Changing a minibinder against phosphatidylethanolamine-binding protein, step by step

The target is phosphatidylethanolamine-binding protein.

Target sequence: MPLTLSSPAFHHNEEIPQKYTCEGTEVSPPLDVSNPPEGTKSFALIVDDPDAPDPKAPKMTWIHWVFYNLPVNVSTIPEKSAAAPAGSLPGLNSWKKIGYGGPCPPIGQHRYFHKLYALDILLPDLKNPGKEKLLDAMKGHILEEATLIGLYQKRKH

Starting binder: QEELWYIYLMMLWHLMYKLRKNGVSNKERRRLARKALKKMVKEDGTDYSDEEMEEILEALFDMFDEEFN

Here is the predicted structure of the unmutated complex.
């Protein structure tokens, strides 16, 4: 059975509920981890949006959440996690802040890639790394990765 | 320098959206967005003129008005 990242709040390739977006309370969504490969010592998560600002003319990838060193015995990440789930260390999003920032797409429907990495090590404290620093530190240590994609488009008013 | 333009746009969009949701007037939202852009440009050391900053703000305000009018 492959490593799987899922959410009780939305299915893969389905809409992220407004609660977890800039149109709601903007708390982090709940996530579930299944089937970690043998040898997993920790998990890391990077949530990003490659469709910014407009999926018809994307210019950049926007980073919404970064954390690492999630303990291997964790199968449930509750909603409204602090900067990072308990036991893990936070990294920087594209707003230059630790923690979760919700979908807030200015134009069109964007894809929010929740990428979970099963690592064969515990990383040292990288001191609030961005995505690229975290990826660099994980190089050679990724046993398996899983992706959960949520969709969001602003509601019309 | 084009990438920075879109980074500032994305940050200011989120700011203005949150301000609107919290009931902040359009006039005050625009004032705060202008203040935030000047702060970001200064802190980042970005070589943007006042005219270039105004172009970002005009695009932002036009897009925001179109969406919420």
């Amino acid at each position: 059975m492959p490593l799987t990242l899922s959410s009780p709040a939305f299915h893969h390739n389905e809409e992220i509920p407004q609660k977890y977006t800039c149109e709601g309370t903007e708390v982090s969504p709940p996530l579930d981890v299944s089937n970690p490969p043998e040898g997993t010592k920790s998990f890391a998560l990077i949530v990003d949006d490659p469709d910014a600002p407009d999926p018809k003319a994307p210019k950049m990838t926007w980073i919404h959440w970064v954390f690492y060193n999630l303990p291997v015995n964790v199968s449930t990440i509750p909603e409204k996690s602090a900067a990072a789930p308990a036991g893990s260390l936070p990294g920087l999003n594209s707003w230059k802040k630790i923690g979760y920032g919700g979908p807030c797409p200015p134009i069109g429907q964007h894809r929010y890639f929740h990428k979970l990495y099963a690592l064969d090590i515990l990383l040292p404290d990288l001191k609030n790394p961005g995505k690229e620093k975290l990826l660099d530190a994980m190089k050679g240590h990724i046993l398996e990765e899983a992706t959960l994609i949520g969709l969001y488009q602003k509601r019309k008013h | 320098q084009e990438e920075l333009w879109y980074i500032y746009l994305m940050m200011l969009w989120h700011l203005m959206y949150k301000l609107r949701k919290n009931g902040v007037s359009n006039k005050e939202r625009r004032r705060l967005a202008r203040k935030a852009l000047k702060k970001m440009v200064k802190e980042d050391g970005t070589d943007y003129s006042d005219e270039e900053m105004e172009e970002i703000l005009e695009a932002l305000f036009d897009m925001f008005d179109e969406e919420f009018n």

All structures and binding effects here are computed, not measured.

Step 1 is Y17T, in the binder's first helix, and it is predicted to enhance affinity. The tyrosine lies against target C22, E23, C104 and K154, hydrogen bonding to E23. Threonine keeps only C22 and C104, and binder H14 and K21 also lose hydrogen bonds. These losses don't explain the gain, though the ring may simply be too bulky here. This becomes the best design so far.

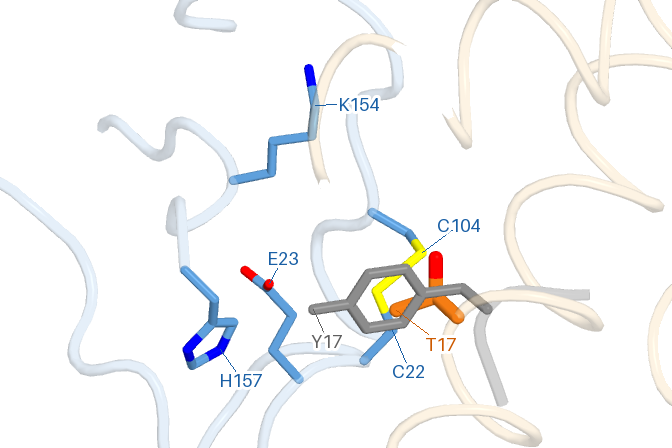
Y17T near target C22, E23, C104 and K154, with the old side chain gray, the new one orange and target residues blue. These views use one predicted model apiece and draw its polar contacts as dashes; the text counts only contacts that most of the models share.

Step 2 is F68Y, in the third helix. The variant is expected to bind about as strongly as the best design so far. Phenylalanine rests on target H157, while tyrosine finds no lasting partner, suggesting that this contact is worth little. F68 stays.

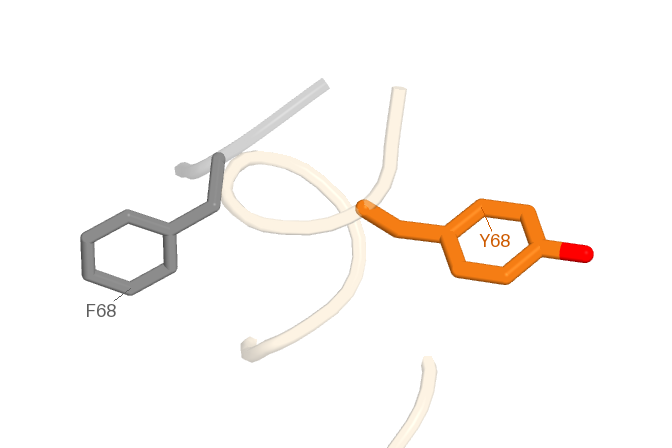
F68Y, with the old binder laid onto the new pose and no target residue close enough to draw.

Step 3 is M11I+H14T+D44E+E67V, after which the binder is predicted to bind as strongly as before. I11 still meets target W62 and W95, and T14 hydrogen bonds to target W95 in place of E26. E44 preserves the salt bridge to target K96, while V67 touches target K154 but cannot pair with its charge. The changes may be neutral or may cancel, and none is kept.

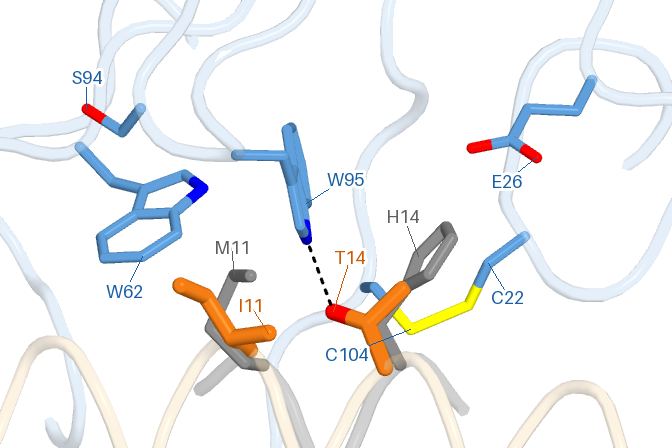
H14T and M11I near target E26, W62, W95 and C104.

Step 4 is W13Y+T17V+K21R+F68Y, under which the modelled interaction is unaffected. Y13 retains target C104 and P106 but loses K154, and V17 sits where threonine did. R21 adds hydrogen bonds to the target backbone at E23 and G24, Y68 has no stable contact, and binder E67 loses its salt bridge. The set is dropped.

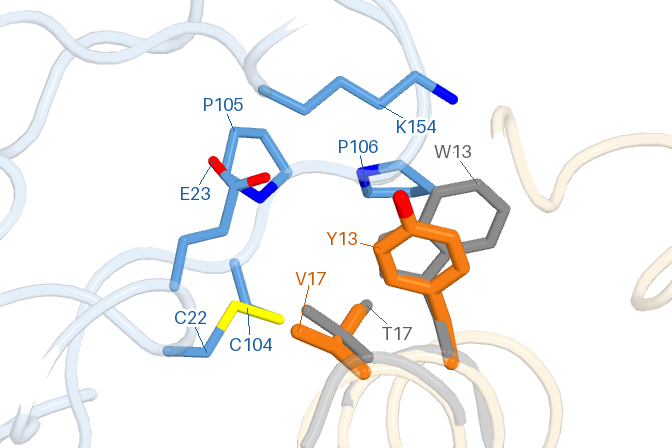
W13Y and T17V beside target C22, C104, P106 and K154.

Step 5 is R20M, in the first helix, and the complex shows unchanged predicted binding. Neither side chain holds a steady contact with the target, so removing the charge plausibly disturbs little. R20 stays.

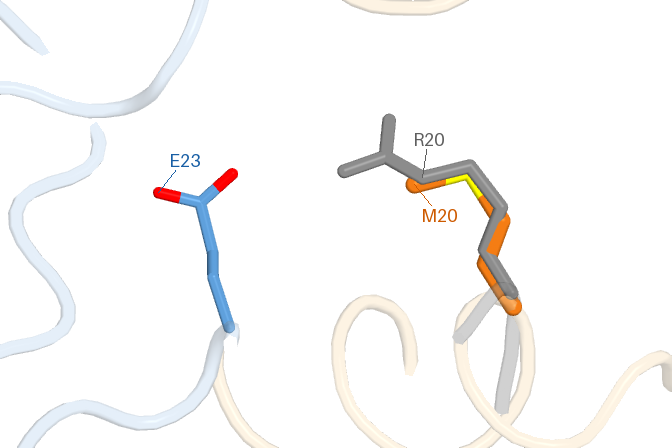
R20M with target E23.

Step 6, W13R+K18F+R20K+M63P, is predicted to lower affinity greatly. F18 forfeits lysine's salt bridge to target E26. R13 gains one with target E23 but puts its positive charge near target K154, and K20 remains unengaged. P63 loses methionine's contact with target I107, and proline, lacking a backbone NH, may distort the third helix. With several suspects, the blame can't be assigned, and all are discarded.

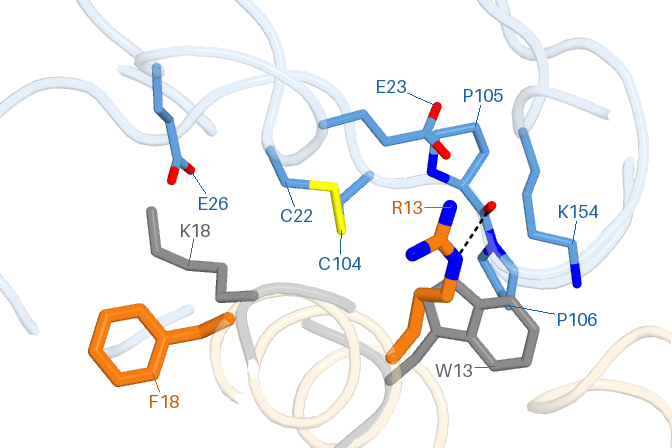
W13R and K18F among target E23, E26, P105, P106 and K154.

Step 7 is K21R alone, and in the model it seems to bind about as strongly as the best design so far. Arginine lies against target E23 and G24 as lysine does, adding a hydrogen bond to the G24 backbone. Binder R20 also bonds to target H157. Such bonds may gain little because they compete with water. K21 stays.

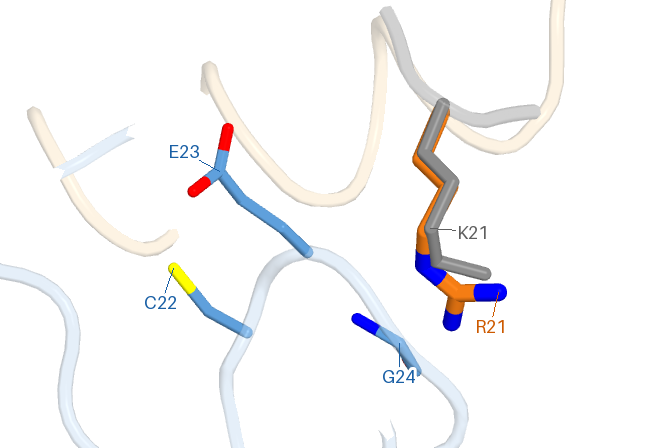
K21R beside target C22, E23 and G24.

Step 8 is Y6D, early in the first helix, and the binder is expected to bind as strongly as before. The small, charged aspartate touches target P53, K59 and M60 just as tyrosine does, so the ring appears dispensable. The change is not adopted.

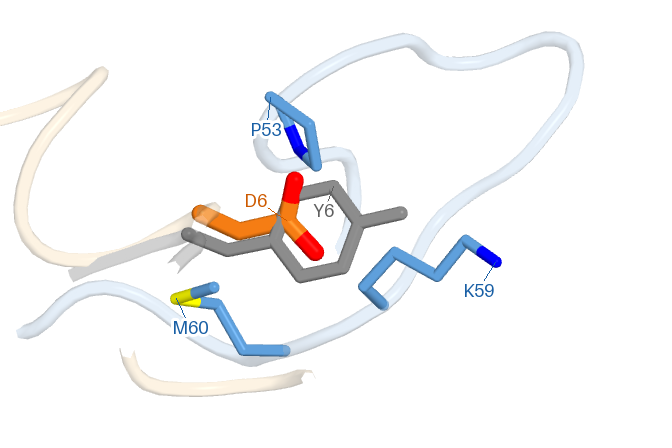
Y6D with target P53, K59 and M60.

Step 9 is M11I+W13N+Y48F+E67V, under which interaction with the target is predicted to be favoured. Where tryptophan only packed, N13 hydrogen bonds to target K154 and the C104 backbone while still touching P106. Binder T17 now bonds to target K154 too. V67 gives up a salt bridge but adds a nonpolar contact with target I107, and binder D44 loses its pairing with target K96. I11 stays on target W62 and W95, and F48, in a loop, has no steady contact.

M11I and E67V also appeared in step 3, which makes W13N a tempting explanation, but nothing isolates it. All four changes enter the best design so far.

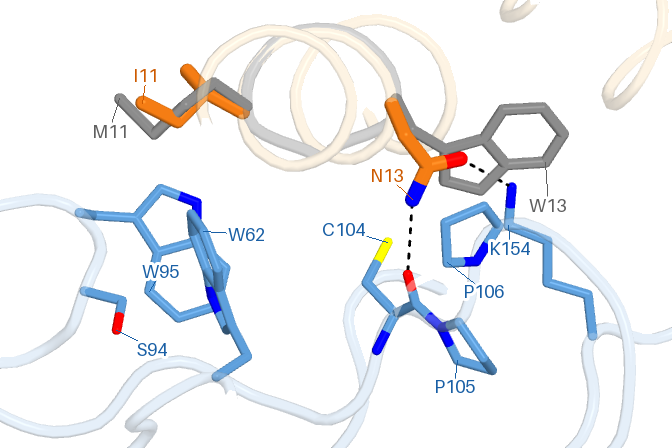
W13N and M11I near target W62, W95, C104, P106 and K154.

Step 10 is L19M+K21M+E58Q+F68Y, and the complex shows improved predicted binding. Y68 keeps phenylalanine's contact with target K154 and adds a hydrogen bond to target E23. M21 rests on that glutamate too, letting go of target G24, while M19 and Q58 have no lasting partners. F68Y found no such bond in steps 2 or 4, so its value may depend on its new surroundings, though the gain belongs to the whole set. All four are carried forward.

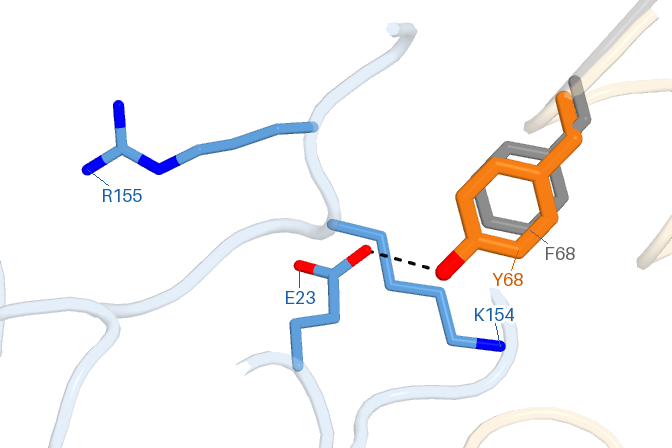
F68Y beside target E23, K154 and R155.

Step 11, Y6V+F64Q+E66R+V67I, is predicted to preserve affinity. V6 keeps target P53 and K59 and adds M60. In the third helix, R66 and I67 both lose touch with target I107, and Q64 only grazes target K154, as phenylalanine did. Those losses seem either cheap or offset. The set is not kept.

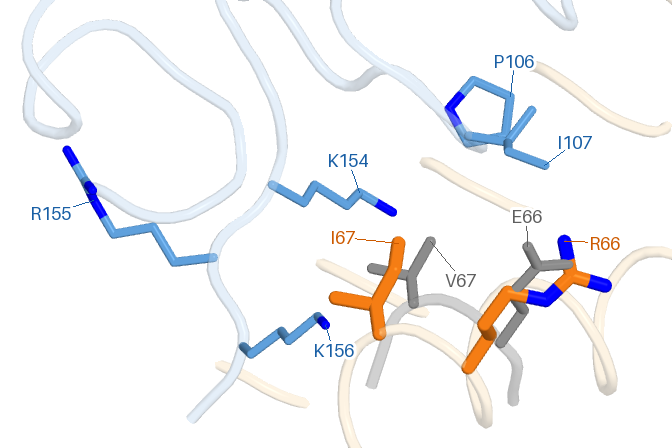
V67I and E66R near target P106, I107, K154 and K156.

Step 12 is N13V, which in the model binds about as strongly as the best design so far. Valine stays on target P106, but its side chain cannot make asparagine's hydrogen bonds to target C104 and K154. That argues against those bonds being essential. If this position helped in step 9, shedding bulk may be the reason. N13 stays.

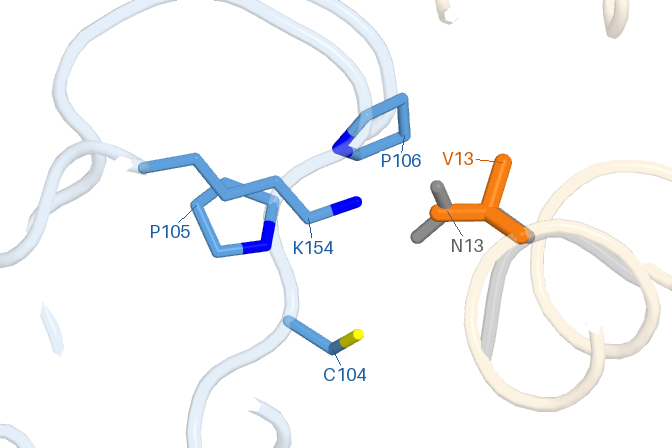
N13V with target C104, P105, P106 and K154.

Step 13 is T17Y, restoring the original residue, and the binder is predicted to bind more weakly. Tyrosine keeps threonine's partners and adds target E23, but binder N13 loses its hydrogen bond to target K154, and binder K18 leaves target C22. Together with step 1, this suggests that the large ring fits less comfortably despite touching more. T17 stays.

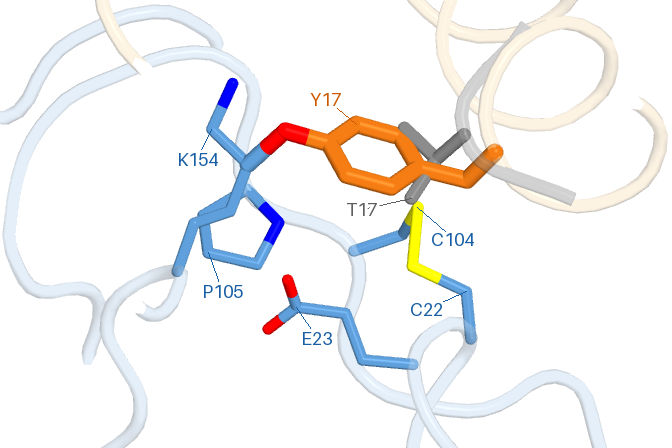
T17Y among target C22, E23, C104 and K154.

Step 14 is Y6I+R20Q+M21R+Y68W, under which the computed interaction is disfavoured. W68 loses both the hydrogen bond to target E23 and the contact with target K154. I6 covers target P53, K59 and M60, R21 bonds to the backbone of target G24, and Q20 gives up a faint contact with target H157. Losing Y68 is a plausible cause, though it is not tested alone. The set is dropped.

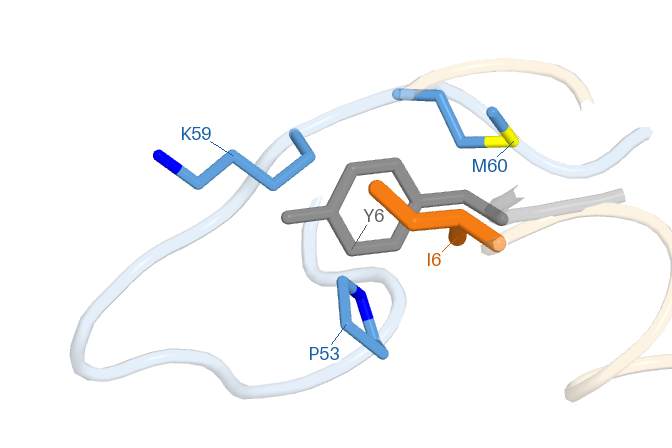
Y6I beside target P53, K59 and M60.

Step 15 is Y6Q, and the complex shows unchanged predicted binding. Glutamine keeps target P53 and K59 and also reaches M60. As with aspartate earlier, this patch seems undemanding about side-chain chemistry. Y6 stays.

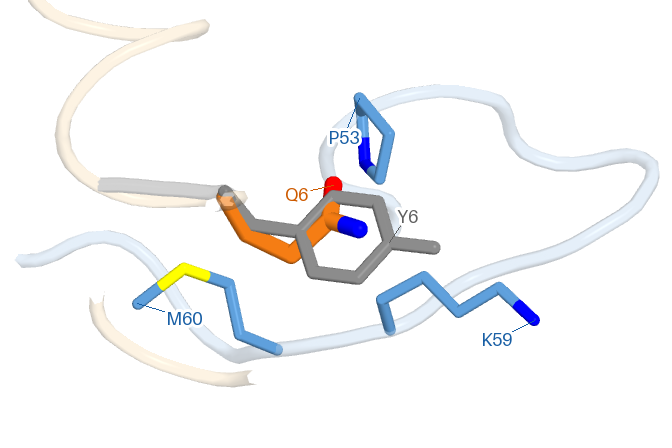
Y6Q near target P53, K59 and M60.

Step 16, E3L+M10I+D44N+Y68F, is predicted to lower affinity. Binder M10 reaches among target A52, P53, W62 and P106, whereas the shorter, branched isoleucine meets only target M60 and W62. F68 stays on target K154 but lacks the hydroxyl to bond with target E23. L3 settles against target M60, and N44 is unengaged. The losses at binder positions 10 and 68 could each contribute, and nothing is kept.

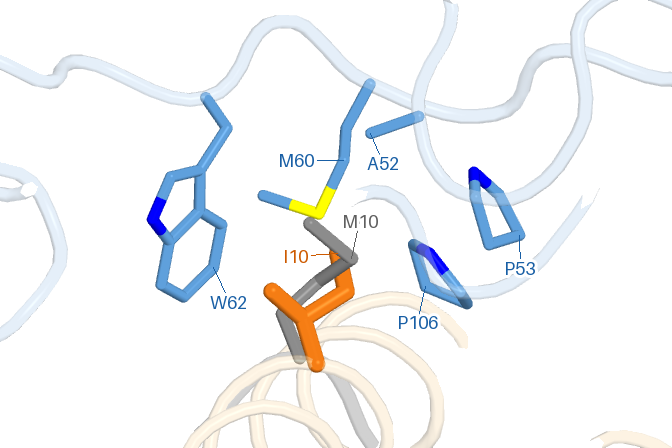
M10I among target A52, P53, M60, W62 and P106.

Step 17 is N13L+H14Y+F64I+E66K, and the variant is expected to bind far less strongly than the best design so far. L13 loses asparagine's hydrogen bonds, binder K66 and V67 come away from target I107, and I64 no longer grazes target K154. Y14 keeps histidine's contacts with target E26, W95 and C104 and adds C22. Similar losses were tolerated in steps 11 and 12, so contacts alone don't explain the large drop. Crowding by Y14 is one possibility. The set is discarded.

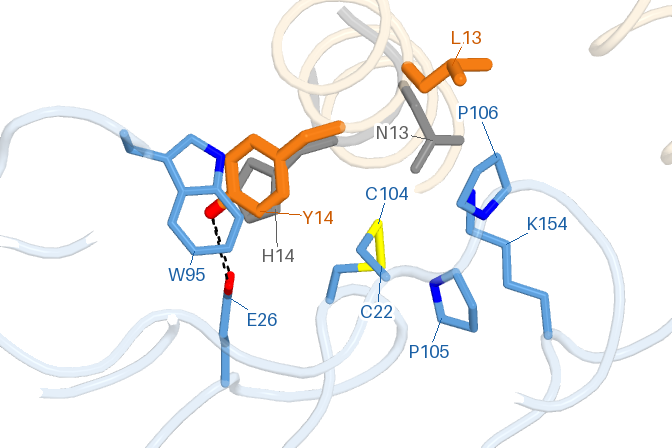
H14Y and N13L near target C22, E26, W95, C104 and P106.

Step 18 is E3K+I7V+R20K+D44H, after which the binder is predicted to bind as strongly as before. Valine is a carbon smaller than isoleucine but still covers the nonpolar side chains of target M60 and W62. The other positions have little or no contact before or after. None of these changes is adopted.

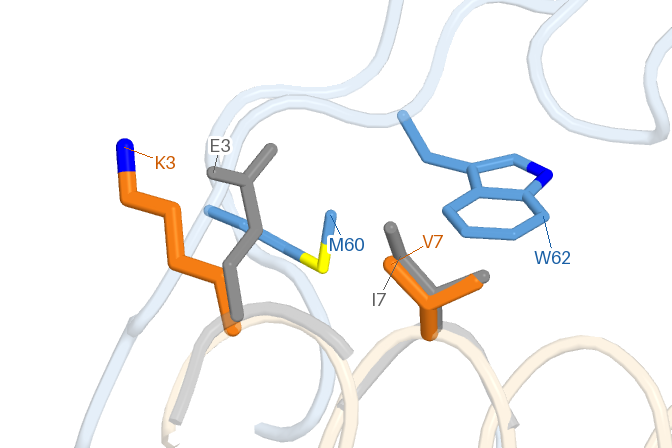
I7V and E3K with target M60 and W62.

Step 19 is D44E, in the second helix, and the modelled interaction is unaffected. The salt bridge to target K96 disappeared in step 9, and the longer glutamate does not restore it. D44 stays.

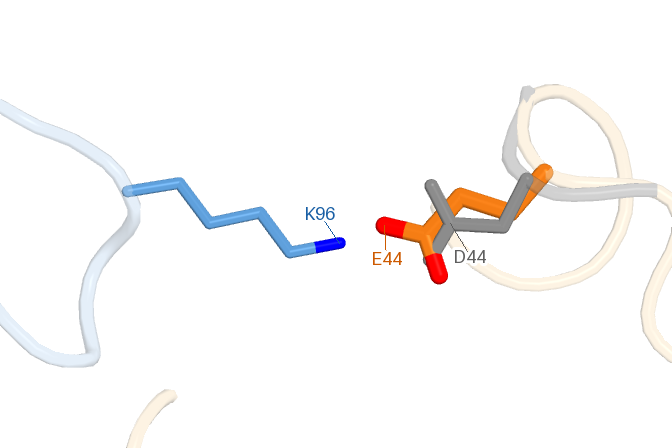
D44E with target K96.

The overall best is the design from step 10, carrying M11I+W13N+Y17T+L19M+K21M+Y48F+E58Q+E67V+F68Y. It is predicted to bind far better than the start, and its interface is modelled with confidence.

Final binder: QEELWYIYLMILNHLMTKMRMNGVSNKERRRLARKALKKMVKEDGTDFSDEEMEEILQALFDMFDEVYN

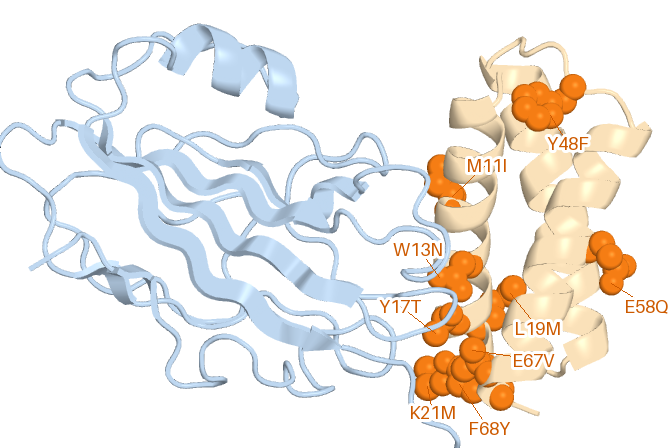
The whole final complex, with the target pale blue, the binder pale orange and side chains that differ from the start as orange spheres.

The predictions favour a binder whose first helix carries most of the interface. Nonpolar side chains at binder positions 7, 10 and 11 cover the patch around target W62, with flexible methionine at 10 also reaching target A52, P53 and P106. The clearest preference, tested alone in both directions, is threonine over tyrosine at binder position 17. A compact residue also seems to suit position 13, where asparagine and valine do equally well. Binder H14 and K18 supply a hydrogen bond and a positive charge for target E26.

In the third helix, the favoured design places nonpolar M63 and V67 against target I107, and Y68 where it can rest on target K154 and bond to target E23. Binder positions 6, 20 and 44 look permissive. Besides tyrosine at 17, the predictions suggest avoiding tyrosine at 14, isoleucine at 10, arginine at 13, loss of the charge at 18, proline at 63 and replacement of Y68, although each of these cautions rests on changes made in groups.